# A helical minibinder against Brachyspira NADH:ubiquinone oxidoreductase

A methionine stood at the centre of this site on NADH:ubiquinone oxidoreductase from Brachyspira, touched by all three helices of the 84-residue starting binder. Every structure and outcome here was computed, and no statement about binding has been checked by experiment.

Target sequence: METNNMQTVIEVCVGLHCCMRGSYAILESIRKHYNLKIGIPSFDGMLLKEVECMHNCKNAVSVIINGMEFNNCSFDNIVKYIEAIHIRKR

Starting binder: GPEEDEGLSPPAALASREKRILRRAREIFQMLLDELAAKGLSFFTIARKIYRLEMKHAPLIDKKDPDELAREMERDAREIIAAA

That methionine, target M20, shared a stretch of chain with L16, C19 and Y24, which binder helix 1 contacted. Helix 2 reached from target L16 to E28, S29, K32 and F75. Each variant was built on the working design, meaning the best so far, and compared with it.

## Around target M20, L16 and F75

H57F, in binder helix 2, left predicted binding about the same. Both histidine and phenylalanine only grazed target M20, so the more hydrophobic ring found no new packing.

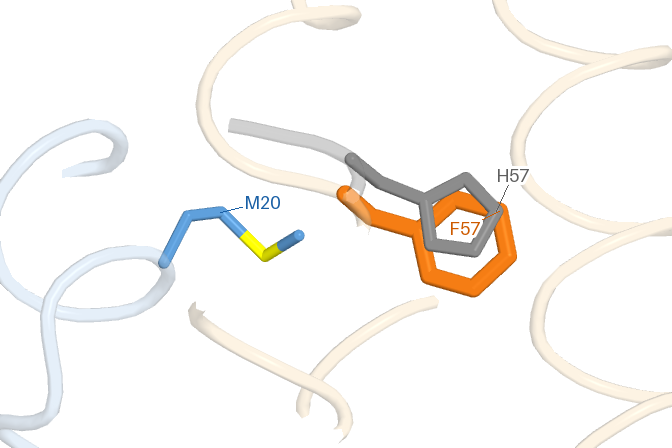
H57F beside target M20, with the old side chain in gray, the new one in orange and target residues in blue. The close-ups each come from a single predicted structure, whose polar contacts are dashed; the text follows the consensus of the predictions, so the two can differ.

I61L, near the end of helix 2, also made no appreciable difference to predicted binding. Leucine rested against target L16, H17 and M20 as isoleucine had, suggesting that this patch accepted either branching pattern.

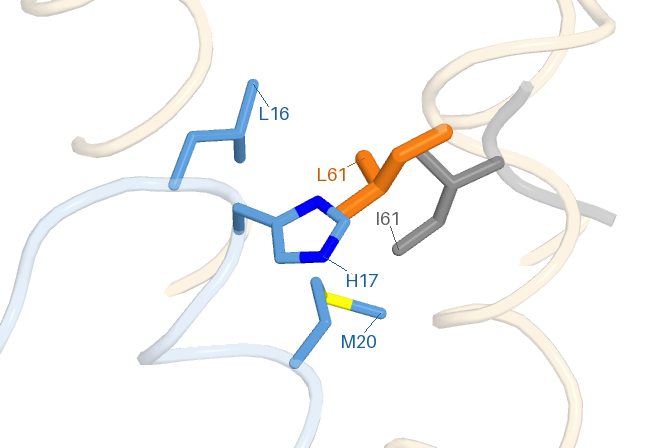
I61L with target L16, H17 and M20.

R48E in helix 2 was predicted to be neutral for binding. Arginine and glutamate both lay against target F75, so the contact probably depended on their methylene groups more than on charge.

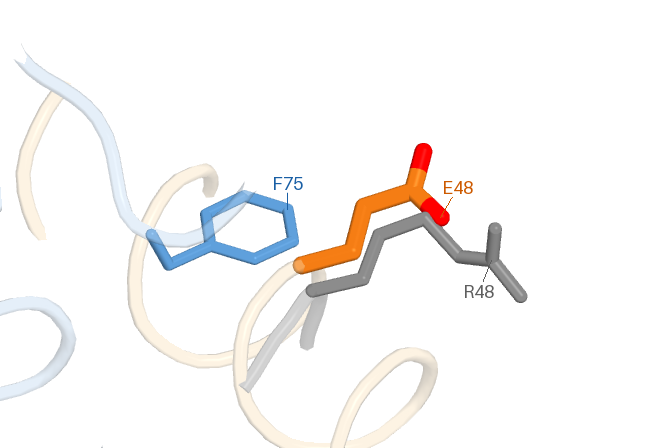
R48E next to target F75.

With E18Q in helix 1, modelled binding held steady. The similarly sized amide kept the acid's contact with target L16, and the starting sequence remained the working design.

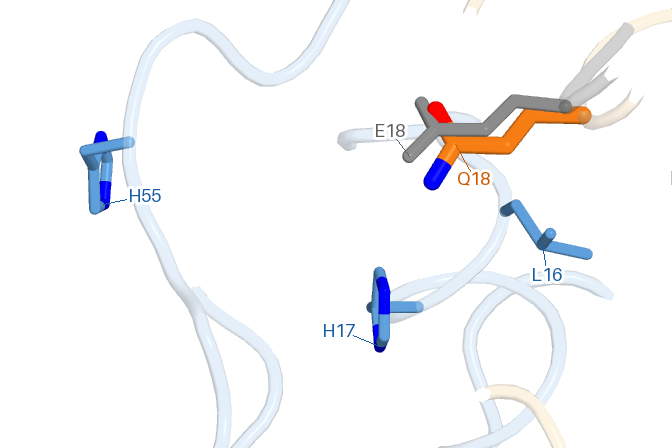
E18Q with target L16, H17 and H55.

## The target segment from C19 to Y24

F29M in helix 1 was predicted to impair binding. The phenylalanine had spanned target C19, M20 and Y24, whereas the methionine variant could not be placed on the target with confidence. A flexible chain may have been a poor substitute for the broad ring, but no reliable contacts were available to support this.

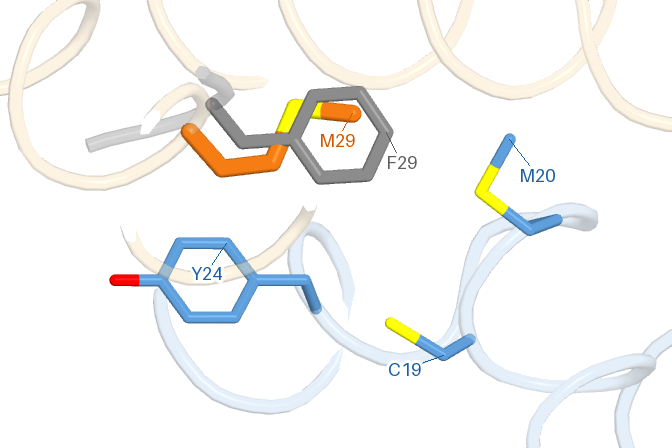
F29M with target C19, M20 and Y24.

E54G, in the middle of helix 2, improved predicted binding greatly. Glutamate had pressed against target M20 and G22, while glycine only brushed M20. Binder R26 gained packing and a hydrogen bond with target Y24, binder Q30 lost its hydrogen bond to that tyrosine, and binder A47 reached target A25. Removing a charged side chain from a tight spot plausibly let the helices settle. E54G entered the working design.

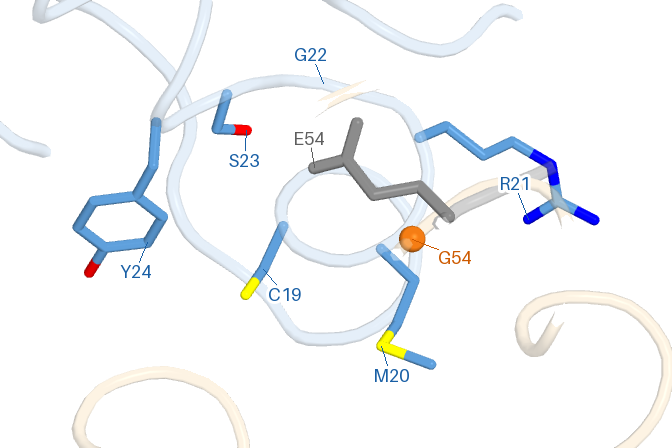
E54G facing target residues C19 through Y24.

## The rim at target E28 and K32

Predicted binding was impaired by F43L, at the start of helix 2. The ring had covered target E28, S29 and K32, but leucine kept only K32, and binder I50 came away from target Y24. The cost may have come from that wider loosening as much as from the missing ring.

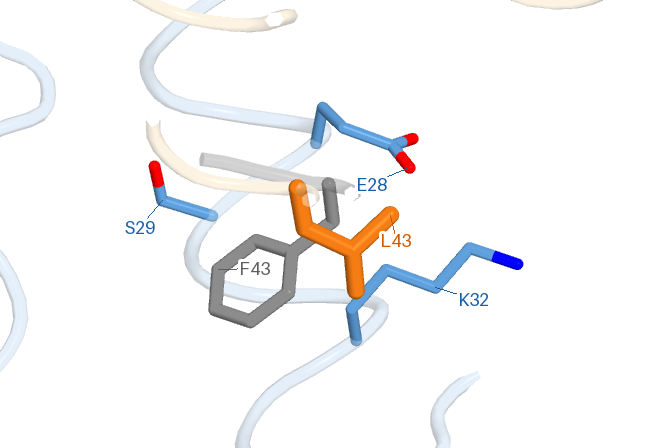
F43L with target E28, S29 and K32.

L33S in helix 1 had little effect on predicted binding and was not kept. Serine replaced leucine's packing against target E28 with a hydrogen bond, perhaps an even trade. Among other shifts, binder Q30 took over from R26 in hydrogen bonding to target Y24.

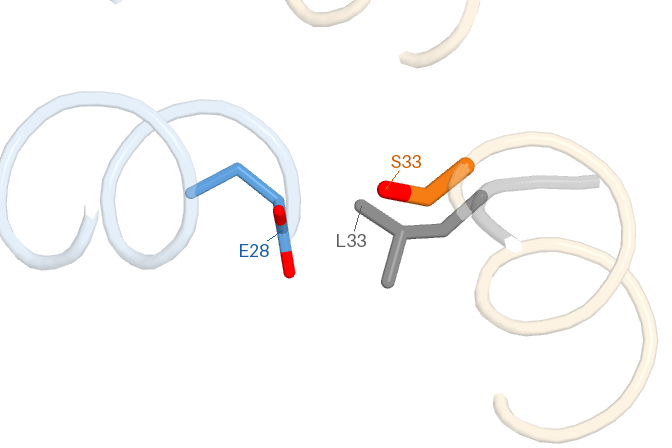
L33S beside target E28.

## The flanks of target M20

A58M in helix 2 was predicted to impair binding severely. Methionine touched target M20 and R21 just as alanine had, yet binder I50 lost target Y24 and A25. The longer side chain probably propped the helix away from the surface.

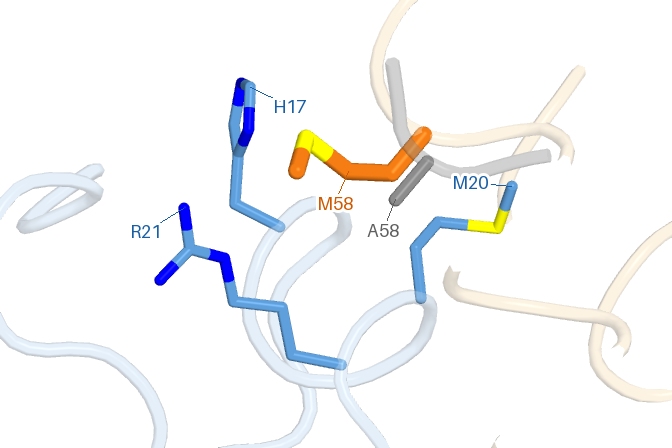
A58M with target H17, M20 and R21.

The binder mutation A25F, in helix 1, impaired modelled binding. Alanine had scarcely reached target C19 and M20, and phenylalanine packed against both as well as L16. Binder F29 also gained target M20, but binder E18, I21 and L22 all lost target L16, so the ring seemed to displace existing packing.

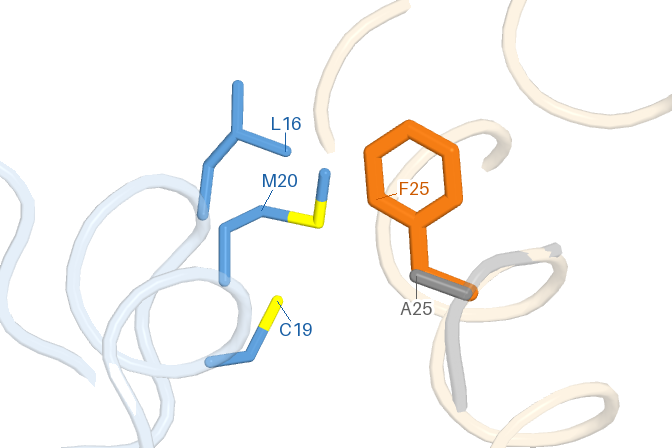
Binder A25F with target L16, C19 and M20.

## From target E28 back to R21

L33H was expected to impair binding. Histidine made only glancing contact with target E28, and binder A47 and I50 both lost target A25. Leucine had offered the glutamate packing and serine a hydrogen bond, whereas histidine apparently supplied neither.

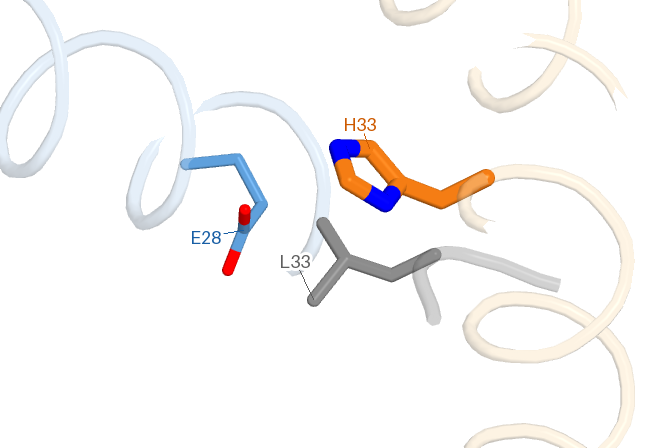
L33H next to target E28.

G54I brought a large impairment in predicted binding. Glycine had sat lightly against target M20, and with isoleucine no reliable bound arrangement emerged. Since both glutamate and isoleucine fared much worse than glycine, lack of room was a likelier explanation than charge alone.

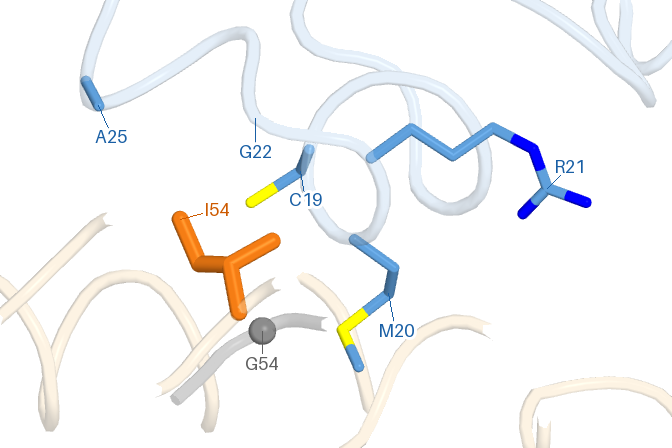
G54I with target C19, M20, R21, G22 and A25.

One position along, M55Y was predicted to impair binding. The backbone-to-backbone hydrogen bond with target M20 survived, but packing against target R21 disappeared. Flexible methionine may have followed the arginine's long side chain better than a rigid ring could.

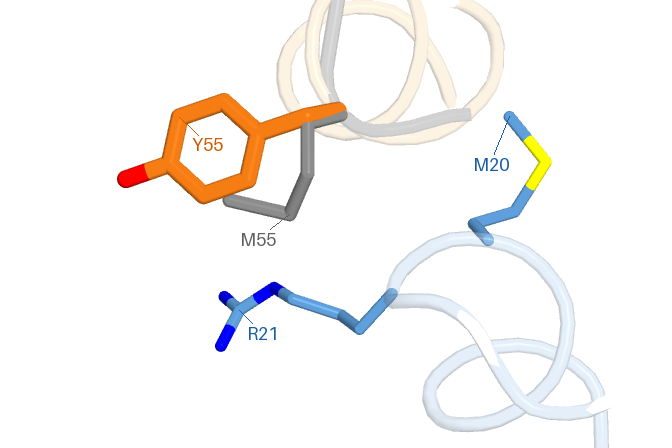
M55Y with target M20 and R21.

## The binder loop and the start of helix 2

L41I, in the loop before helix 2, sharply impaired computed binding. Neither residue touched the target consistently, so the contacts did not explain the result. An effect on the binder's own fold was possible.

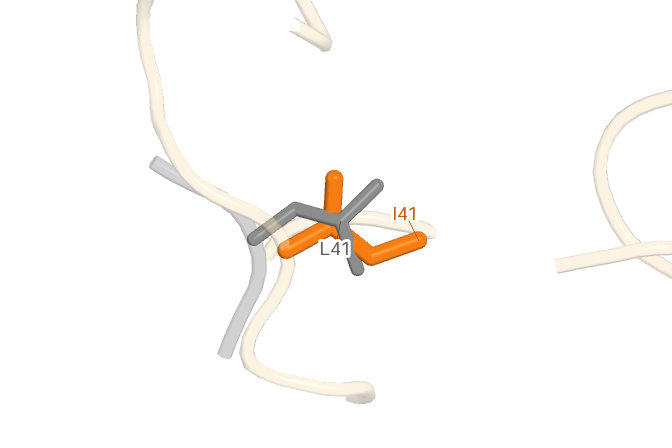
L41I in the binder, with no target residue near enough to draw.

A47L in helix 2 was predicted to improve binding. Leucine retained alanine's contacts with target A25 and F75 and added S29, probably filling spare room. Binder Q30 formed hydrogen bonds with target Y24, including one involving backbone, and binder Y51 met target G22. In exchange, binder R26 lost its hydrogen bond to target Y24, and binder E18 and I50 left target L16 and A25, respectively. A47L joined E54G in the working design.

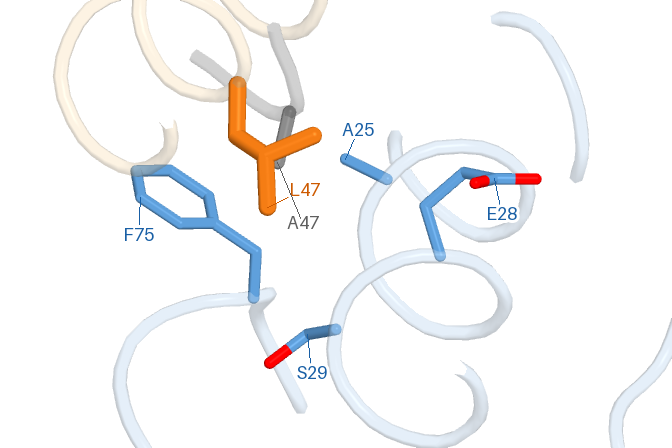
A47L with target A25, E28, S29 and F75.

F43E left predicted binding essentially unchanged and was not carried forward. Like leucine earlier, glutamate kept target K32 while losing E28 and S29. Its negative charge near the lysine may have compensated, although no salt bridge appeared, or binder L47 may have made the ring less important.

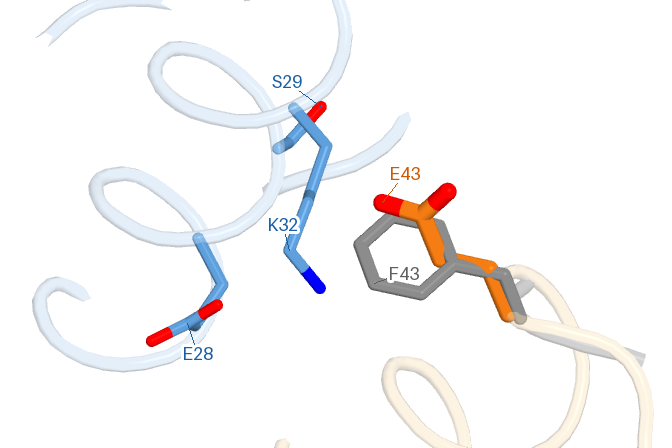
F43E with target E28, S29 and K32.

## The interface as a whole

The best design carried A47L and E54G. Its interface was modelled with confidence, and its predicted binding was far better than that of the start.

Final binder: GPEEDEGLSPPAALASREKRILRRAREIFQMLLDELAAKGLSFFTILRKIYRLGMKHAPLIDKKDPDELAREMERDAREIIAAA

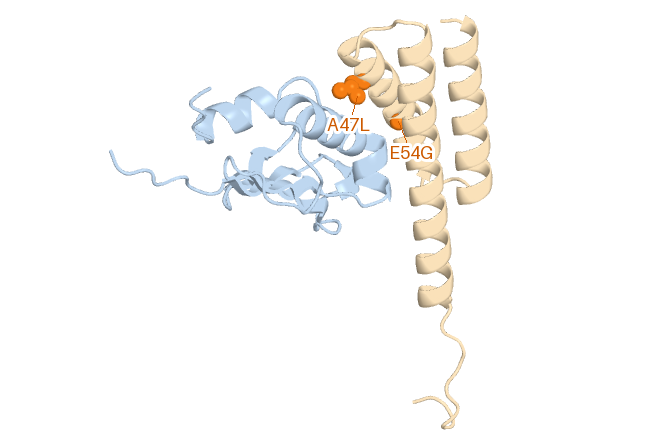
The final complex, with the target pale blue, the binder pale orange and the side chains that differ from the start as orange spheres.

The predictions favored small binder residues close to target M20: glycine at 54 and alanine at 25 and 58. Around them, they favored hydrophobic packing, with aromatic F29 on target C19 and Y24, flexible M55 on target R21, and leucine at 47 against target A25, S29 and F75. Binder I21, L22 and I61 covered target L16, binder F44 and Y51 met target F75, and binder Q30 hydrogen bonded to target Y24, though of these only I61 was varied.

Binder positions 18, 48, 57 and 61 tolerated the mutations tried. Position 33 accepted leucine or serine, and 43 accepted phenylalanine or, alongside L47, glutamate. The predictions argued against F29M, L33H, F43L, M55Y and a ring at 25, and most strongly against L41I in the loop and added bulk at 54 or 58.